# Shaping a nanobody against a SPOR domain

A site that mixes exposed hydrocarbon, charged groups and open backbone poses a chemical problem: a binder must cover the greasy patches while giving buried polar atoms a partner. Here the target was a SPOR domain-containing protein from Flavobacteriales, and the binder was a nanobody. Structures and binding outcomes alike were predictions drawn from modelled interfaces, not measurements.

Target sequence: MRVKFLISLILIFFGHSVANAQDENVIYNDTLTQKLFQIKKDYSKRIFESTYYTIQIYFGDLKSADSILIDFQENYEGIKSELIFETPNYKVRIGEYKDINIASQKLEGIRRTYPGSFIIKLSEL

Starting nanobody: QVQLVESGGGSVQAGGSLRLSCAASGSVRSINDAGWYRQAPGKQRELVAAIGADGITYYADFVKGRFTISRDNAKNTVYLQMNSLKPEDTAVYYCKALVLLAGPGPLMENYWGQGTQVTVSS

Numbering runs sequentially along each chain, without antibody conventions. The starting CDR2 loop lay against target Phe59, Thr87 and Asn89, while CDR3 paired with the backbone of target Ile119 and Lys121.

## The loops and their charged residues

Step 1 changed glycine 52 to tyrosine and proline 106 to tryptophan. The glycine had grazed target Pro88 and Asn89; the proline had rested on target Leu107, Arg111 and Phe118, with a backbone hydrogen bond to Ile119. Computed binding fell sharply, and no reliable complex emerged. Either large ring may have crowded its site.

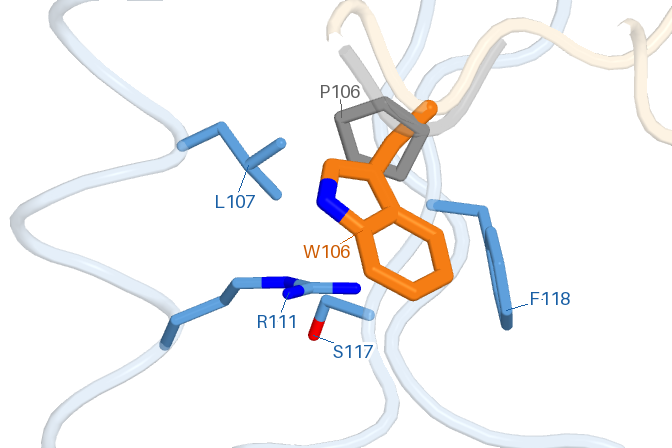
Proline 106 to tryptophan, overlaid on the earlier pose near target Leu107, Arg111 and Phe118, with the old side chain gray, the new one orange and target residues blue. Dashes in these pictures mark polar contacts in a single prediction; the text goes by what most predictions agree on, which may be fewer bonds.

Step 2 paired aspartate 33 to asparagine with threonine 57 to asparagine. Asp33, in CDR1, had formed a salt bridge with target Lys91, while Thr57 only brushed target Pro88. The variant was predicted to bind far worse and could not be placed confidently. Losing the charge pair was a plausible cause, though not an isolated one.

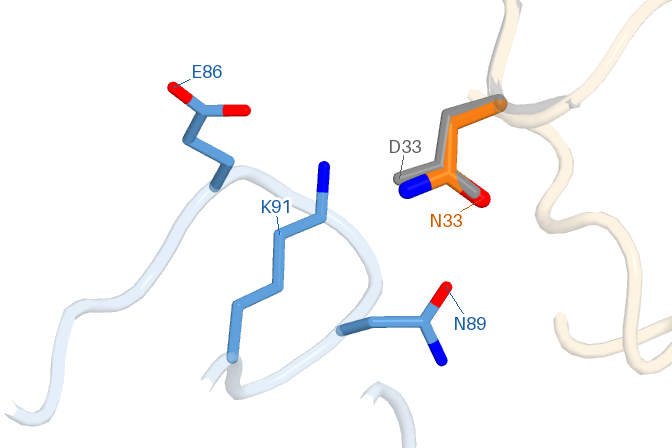
Aspartate 33 to asparagine, overlaid on the earlier pose near target Glu86, Asn89 and Lys91.

In step 3, threonine 57 to isoleucine accompanied leucine 98 to proline. Thr57 had skimmed target Pro88, and Leu98 had leaned on target Ile120. Computed binding dropped steeply, leaving the pose uncertain. Proline lacks a backbone amide hydrogen and may have distorted the base of CDR3.

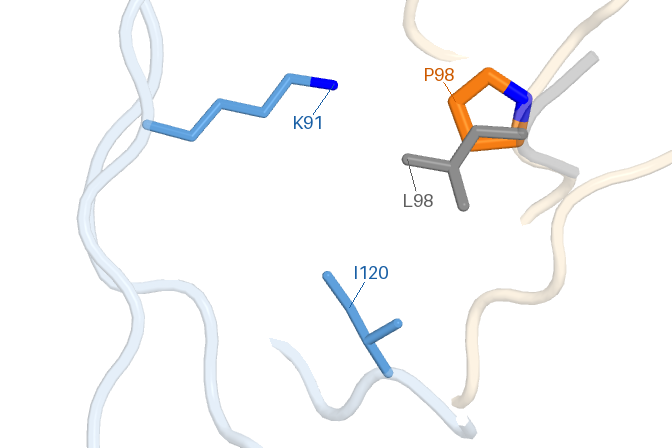
Leucine 98 to proline, with target Lys91 and Ile120.

Step 4 combined tyrosine 58 to leucine with glutamate 109 to lysine. The tyrosine had covered target Thr87, and the glutamate had made a salt bridge with target Lys121. Much worse binding was predicted, with no dependable pose. Setting a lysine opposite a lysine probably turned attraction into repulsion.

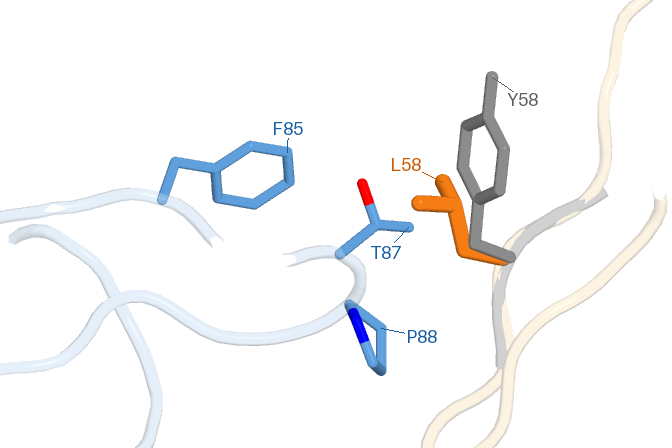
Tyrosine 58 to leucine, overlaid on the earlier pose near target Phe85, Thr87 and Pro88.

## Hydrophobic contacts along CDR3

Step 5 made one substitution, leucine 100 to phenylalanine, where the leucine had rested against target Phe118. Computed binding went down. The new ring found no consistent partner, suggesting that it fitted less well in this version of the loop.

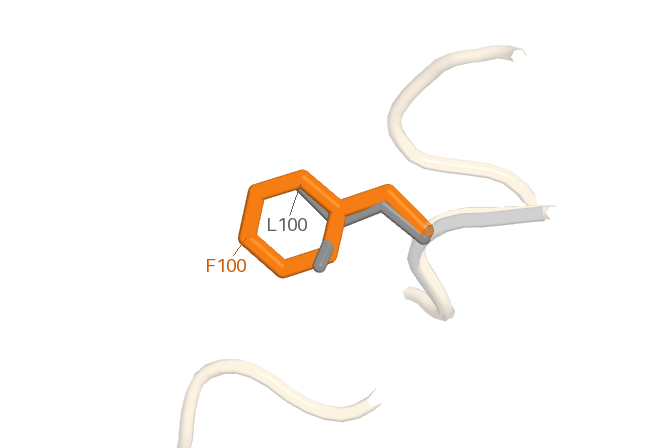
Leucine 100 to phenylalanine, with the old binder overlaid on the new pose and no target residue close enough to draw.

Step 6 changed aspartate 54 to leucine and leucine 107 to tyrosine. Asp54 had touched target Phe59 and hydrogen-bonded to target Asn89; the binder's Leu107 had nestled among target Tyr53, Ile100 and Ile119. The pair was predicted to bind far worse, and no trustworthy arrangement was found. The lost hydrogen bond, an overfilled pocket or both could have been responsible.

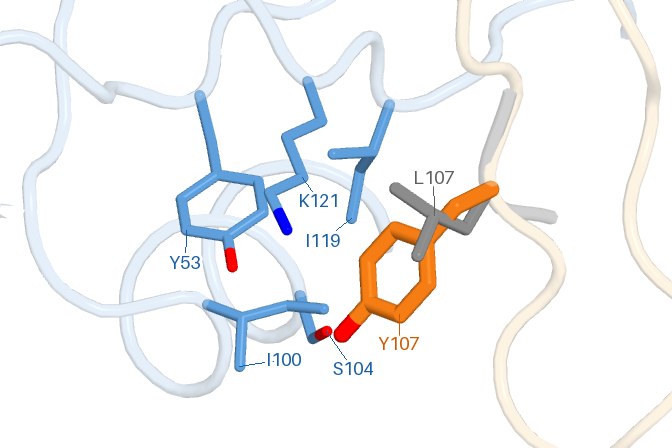
Leucine 107 to tyrosine, overlaid on the earlier pose near target Tyr53, Ile100 and Ile119.

## CDR2 and the target's Thr87–Pro88 loop

Step 7 took the starting design and changed isoleucine 56 to valine and tyrosine 58 to leucine. Ile56 had grazed target Pro88, and Tyr58 had lain on target Thr87. Computed binding went up, making this the best design so far. Both new side chains touched the loop only lightly, but the binder's Asp33 now pressed against target Pro88. Smaller residues may have let the surfaces settle together. Since Leu58 was tolerated here, the charge reversal became the likelier culprit in step 4.

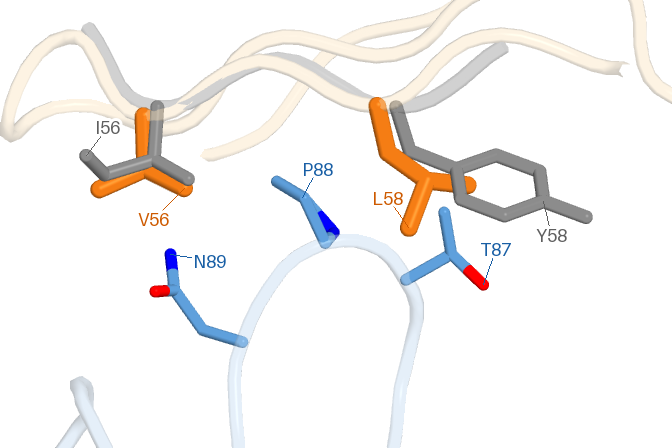
Tyrosine 58 to leucine and isoleucine 56 to valine, with target Thr87, Pro88 and Asn89.

Step 8 applied leucine 58 to tyrosine and leucine 100 to phenylalanine. These leucines had, respectively, brushed target Thr87 and Pro88 and rested on target Phe118. Computed binding went down a long way. Tyr58 covered both loop residues, but Phe100 had no stable partner, and the binder's Asp33, Ala53 and Met108 lost packing against target Pro88, Phe59 and Ile120, respectively. Closer local contact apparently came with a poorer overall fit.

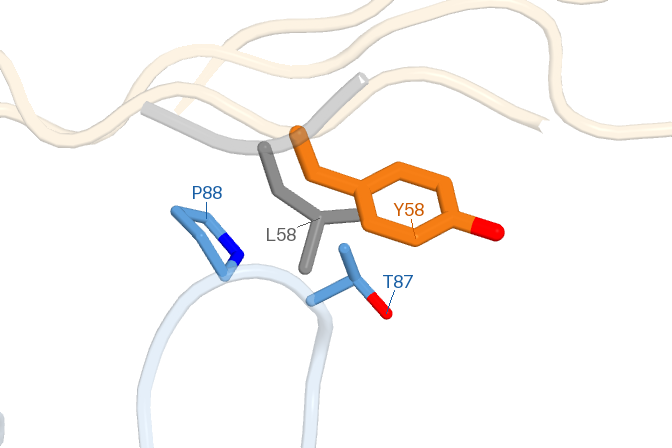
Leucine 58 to tyrosine, with target Thr87 and Pro88.

Step 9 tried alanine 53 to serine with valine 56 to isoleucine. The alanine had sat against target Phe59, and the valine had skimmed target Pro88 and Asn89. This design was predicted to bind worse. Ser53 hardly reached the ring, and Ile56 merely grazed Pro88. A hydroxyl may have suited the aromatic surface less than a plain methyl, though either substitution could have contributed.

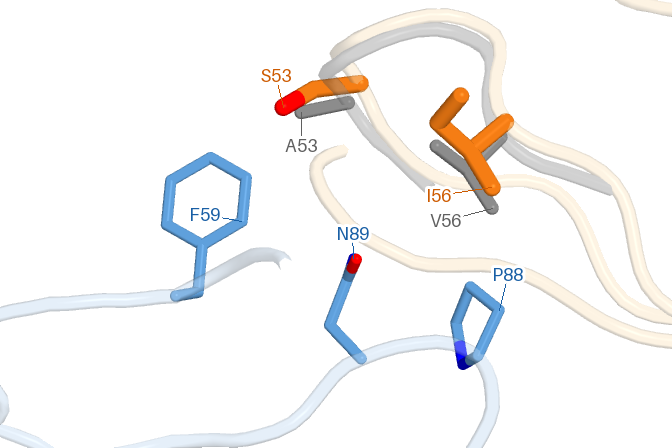
Alanine 53 to serine and valine 56 to isoleucine, with target Phe59, Pro88 and Asn89.

## CDR3 beside the target helix

Step 10 joined leucine 100 to phenylalanine with glycine 105 to isoleucine. Leu100 had contacted target Phe118, whereas Gly105 had no lasting contact. Computed binding rose, and both substitutions joined Val56 and Leu58 in the best design so far. Ile105 reached target Ile100 on the helix, while Phe100 remained unengaged and the binder's Met108 lost its packing on target Ile120. Given step 5, the added aliphatic contact was the likelier source of the gain, although Ile105 was never tested alone.

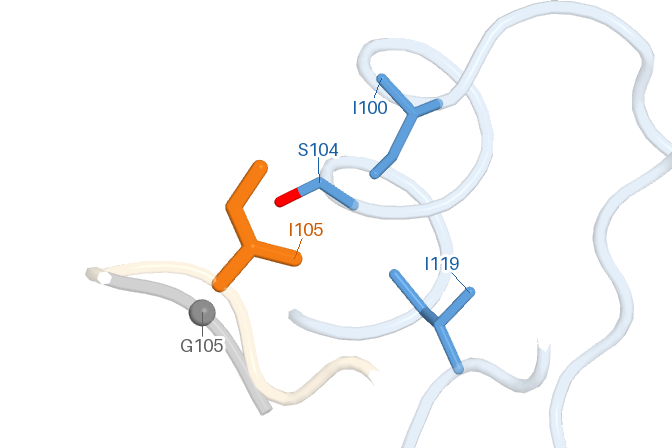
Glycine 105 to isoleucine, with target Ile100, Ser104 and Ile119.

Step 11 introduced leucine 98 to glutamine and leucine 107 to asparagine. Leu98 by then only brushed target Ile120, while the binder's Leu107 still lay among target Tyr53, Ile100 and Ile119. The prediction was for far worse binding, without a credible pose. An amide in that greasy pocket would probably give up water and get little in return.

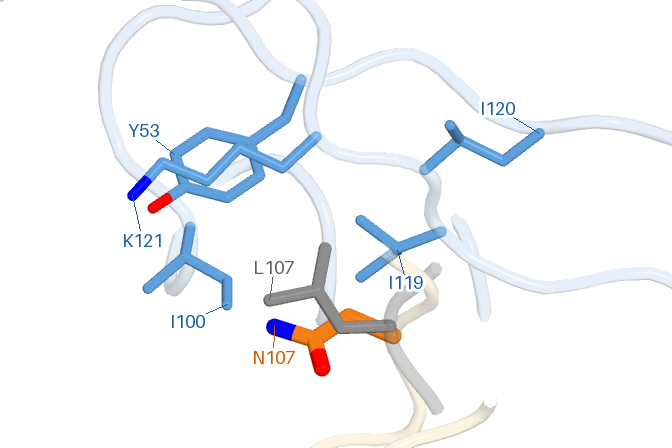
Leucine 107 to asparagine, with target Tyr53, Ile100 and Ile119.

## Side-chain size on both flanks

Step 12 changed leucine 58 to alanine and leucine 98 to valine. The first had lightly touched target Phe85, Thr87 and Pro88, and the second target Ile120. Computed binding declined. Ala58 and Val56 settled on target Pro88, and Val98 still grazed Ile120, but Asp33 lost its packing on Pro88 and the binder's Leu107 left target Ile100. The trimming may have shifted the whole binder.

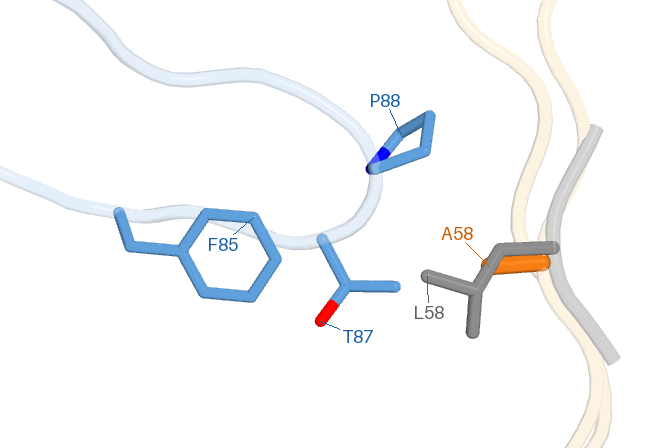
Leucine 58 to alanine, with target Phe85, Thr87 and Pro88.

Step 13 paired glycine 52 to lysine with proline 106 to glutamine. Gly52 had skirted target Pro88 and Asn89, and Pro106 had sat against target Leu107, Arg111 and Phe118. The variant was predicted to bind much worse, and its placement was unresolved. As in step 1, lack of room at 52 or loss of the rigid proline could explain this.

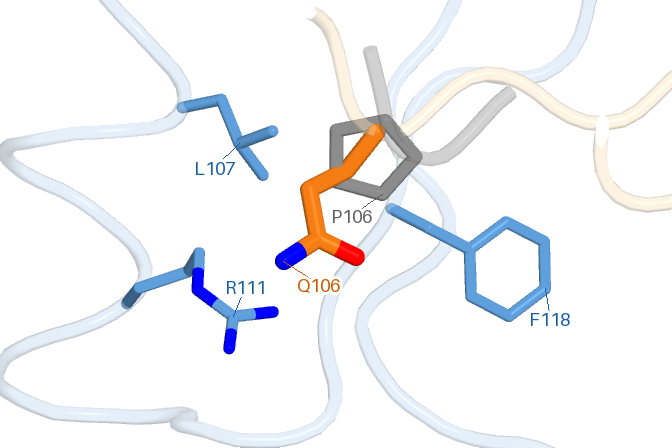
Proline 106 to glutamine, with target Leu107, Arg111 and Phe118.

Step 14 tested leucine 58 to isoleucine, at the light contact with target Phe85, Thr87 and Pro88. Computed binding stayed about level, and leucine was retained. Isoleucine rested on Pro88, suggesting that either isomer could serve here.

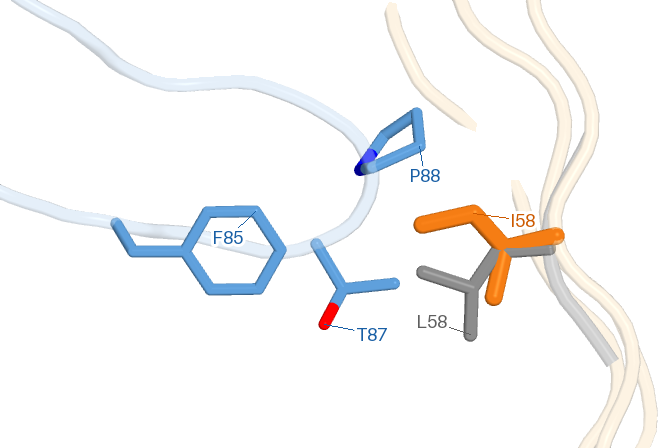
Leucine 58 to isoleucine, with target Phe85, Thr87 and Pro88.

Step 15 combined leucine 58 to threonine, at that same light contact, with proline 106 to valine, beside target Leu107, Arg111 and Phe118. Computed binding fell heavily. Thr58 met target Thr87, and Val106 kept Phe118 and the backbone bond to Ile119 but lost the helix residues Leu107 and Arg111. The binder's Leu107 also left target Ile100, and its Asp33 left Pro88. Backbone pairing alone seemed insufficient to seat the loop.

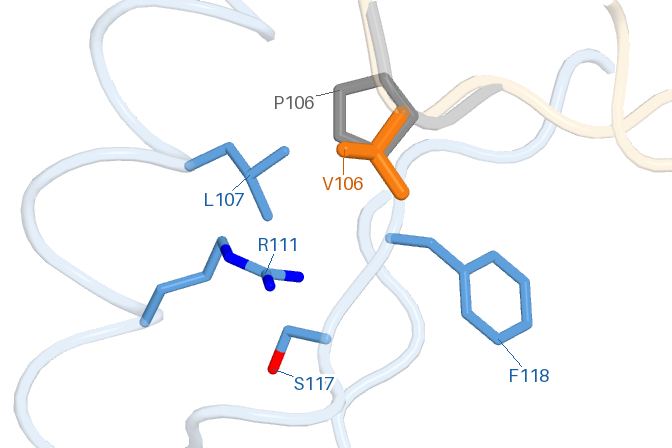
Proline 106 to valine, with target Leu107, Arg111 and Phe118.

## Around target Phe59, Asn89 and Glu86

Step 16 changed aspartate 54 to tryptophan. The aspartate still lay on target Phe59 but no longer hydrogen-bonded to Asn89. Far worse binding was predicted. Trp54 also lay on Phe59, while the binder's Asp33 gained a hydrogen bond to target Asn89 and escaped the like charge of target Glu86. These contacts did not explain the loss.

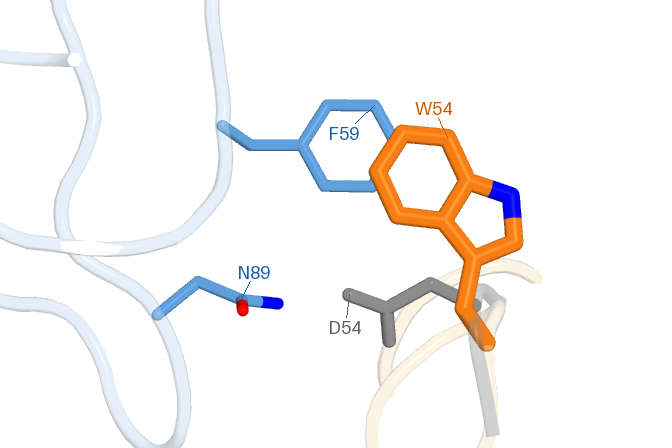
Aspartate 54 to tryptophan, with target Phe59 and Asn89.

Step 17 substituted the same residue on target Phe59, this time aspartate 54 to asparagine. Computed binding went up, and this became the best design so far. Asn54 kept the ring contact and hydrogen-bonded to target Asn89. The binder's Phe100 now engaged target Phe118, and Met108 regained target Ile120. Asp33 changed as it had with tryptophan, so that shift alone could not account for the gain. A small neutral amide probably suited the site because it could hydrogen-bond without burying a charge.

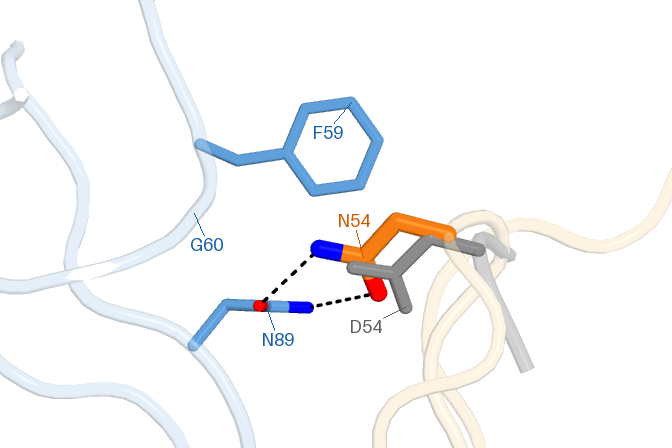
Aspartate 54 to asparagine, with target Phe59, Gly60 and Asn89.

Step 18 tried leucine 98 to phenylalanine, where the leucine had grazed target Glu86, Lys91 and Ile120. The result was predicted to bind worse. The ring pressed on Glu86, and the binder's Asn110 lost its hydrogen bond to that residue, so the added bulk may have displaced a useful polar contact.

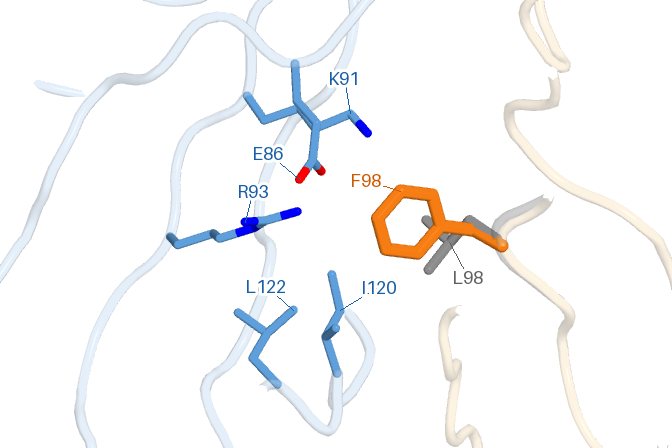
Leucine 98 to phenylalanine, with target Glu86, Lys91 and Ile120.

## What the target asks of a binder

The best design overall came from step 17 and carried Asn54, Val56, Leu58, Phe100 and Ile105. It had a confidently modelled interface and was predicted to bind far better than the start.

Final nanobody: QVQLVESGGGSVQAGGSLRLSCAASGSVRSINDAGWYRQAPGKQRELVAAIGANGVTLYADFVKGRFTISRDNAKNTVYLQMNSLKPEDTAVYYCKALVFLAGPIPLMENYWGQGTQVTVSS

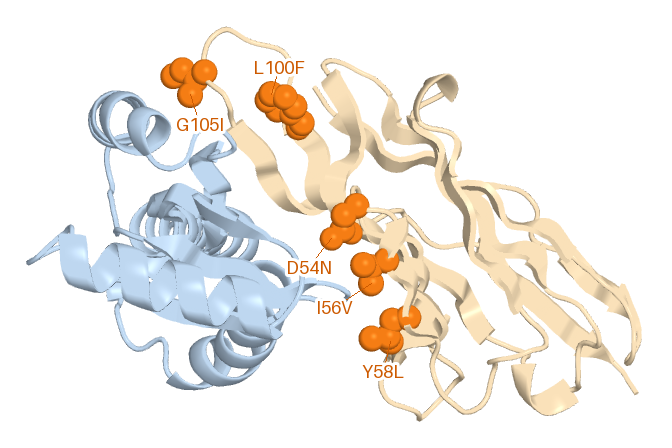
The final complex, with the target pale blue, the binder pale orange and side chains that differ from the start as orange spheres.

The predictions favored a CDR3 that paired its backbone with target Ile119 and Lys121 while covering the neighboring hydrophobic surface. That meant isoleucine at binder position 105 against target Ile100, proline at 106 against the helix and Phe118, leucine at 107 in the pocket by target Tyr53, and methionine at 108 over Phe118 and Ile120. Phenylalanine at binder position 100 depended on its surroundings.

In the other loops, they favored compact residues: glycine at 52, alanine at 53 and asparagine at 54 by target Phe59 and Asn89, with valine at 56 and leucine or isoleucine at 58 by target Pro88. The binder's Asp33 and Glu109 were best left acidic, facing target Lys91 and Lys121.

Designs fared worse in the predictions with large rings at binder positions 52, 54, 98, 106 or 107, a polar residue at 107, or a positive charge at 109. Many of those substitutions came in pairs, so the firmest warnings were against tryptophan at 54 and phenylalanine at 98, each tested alone.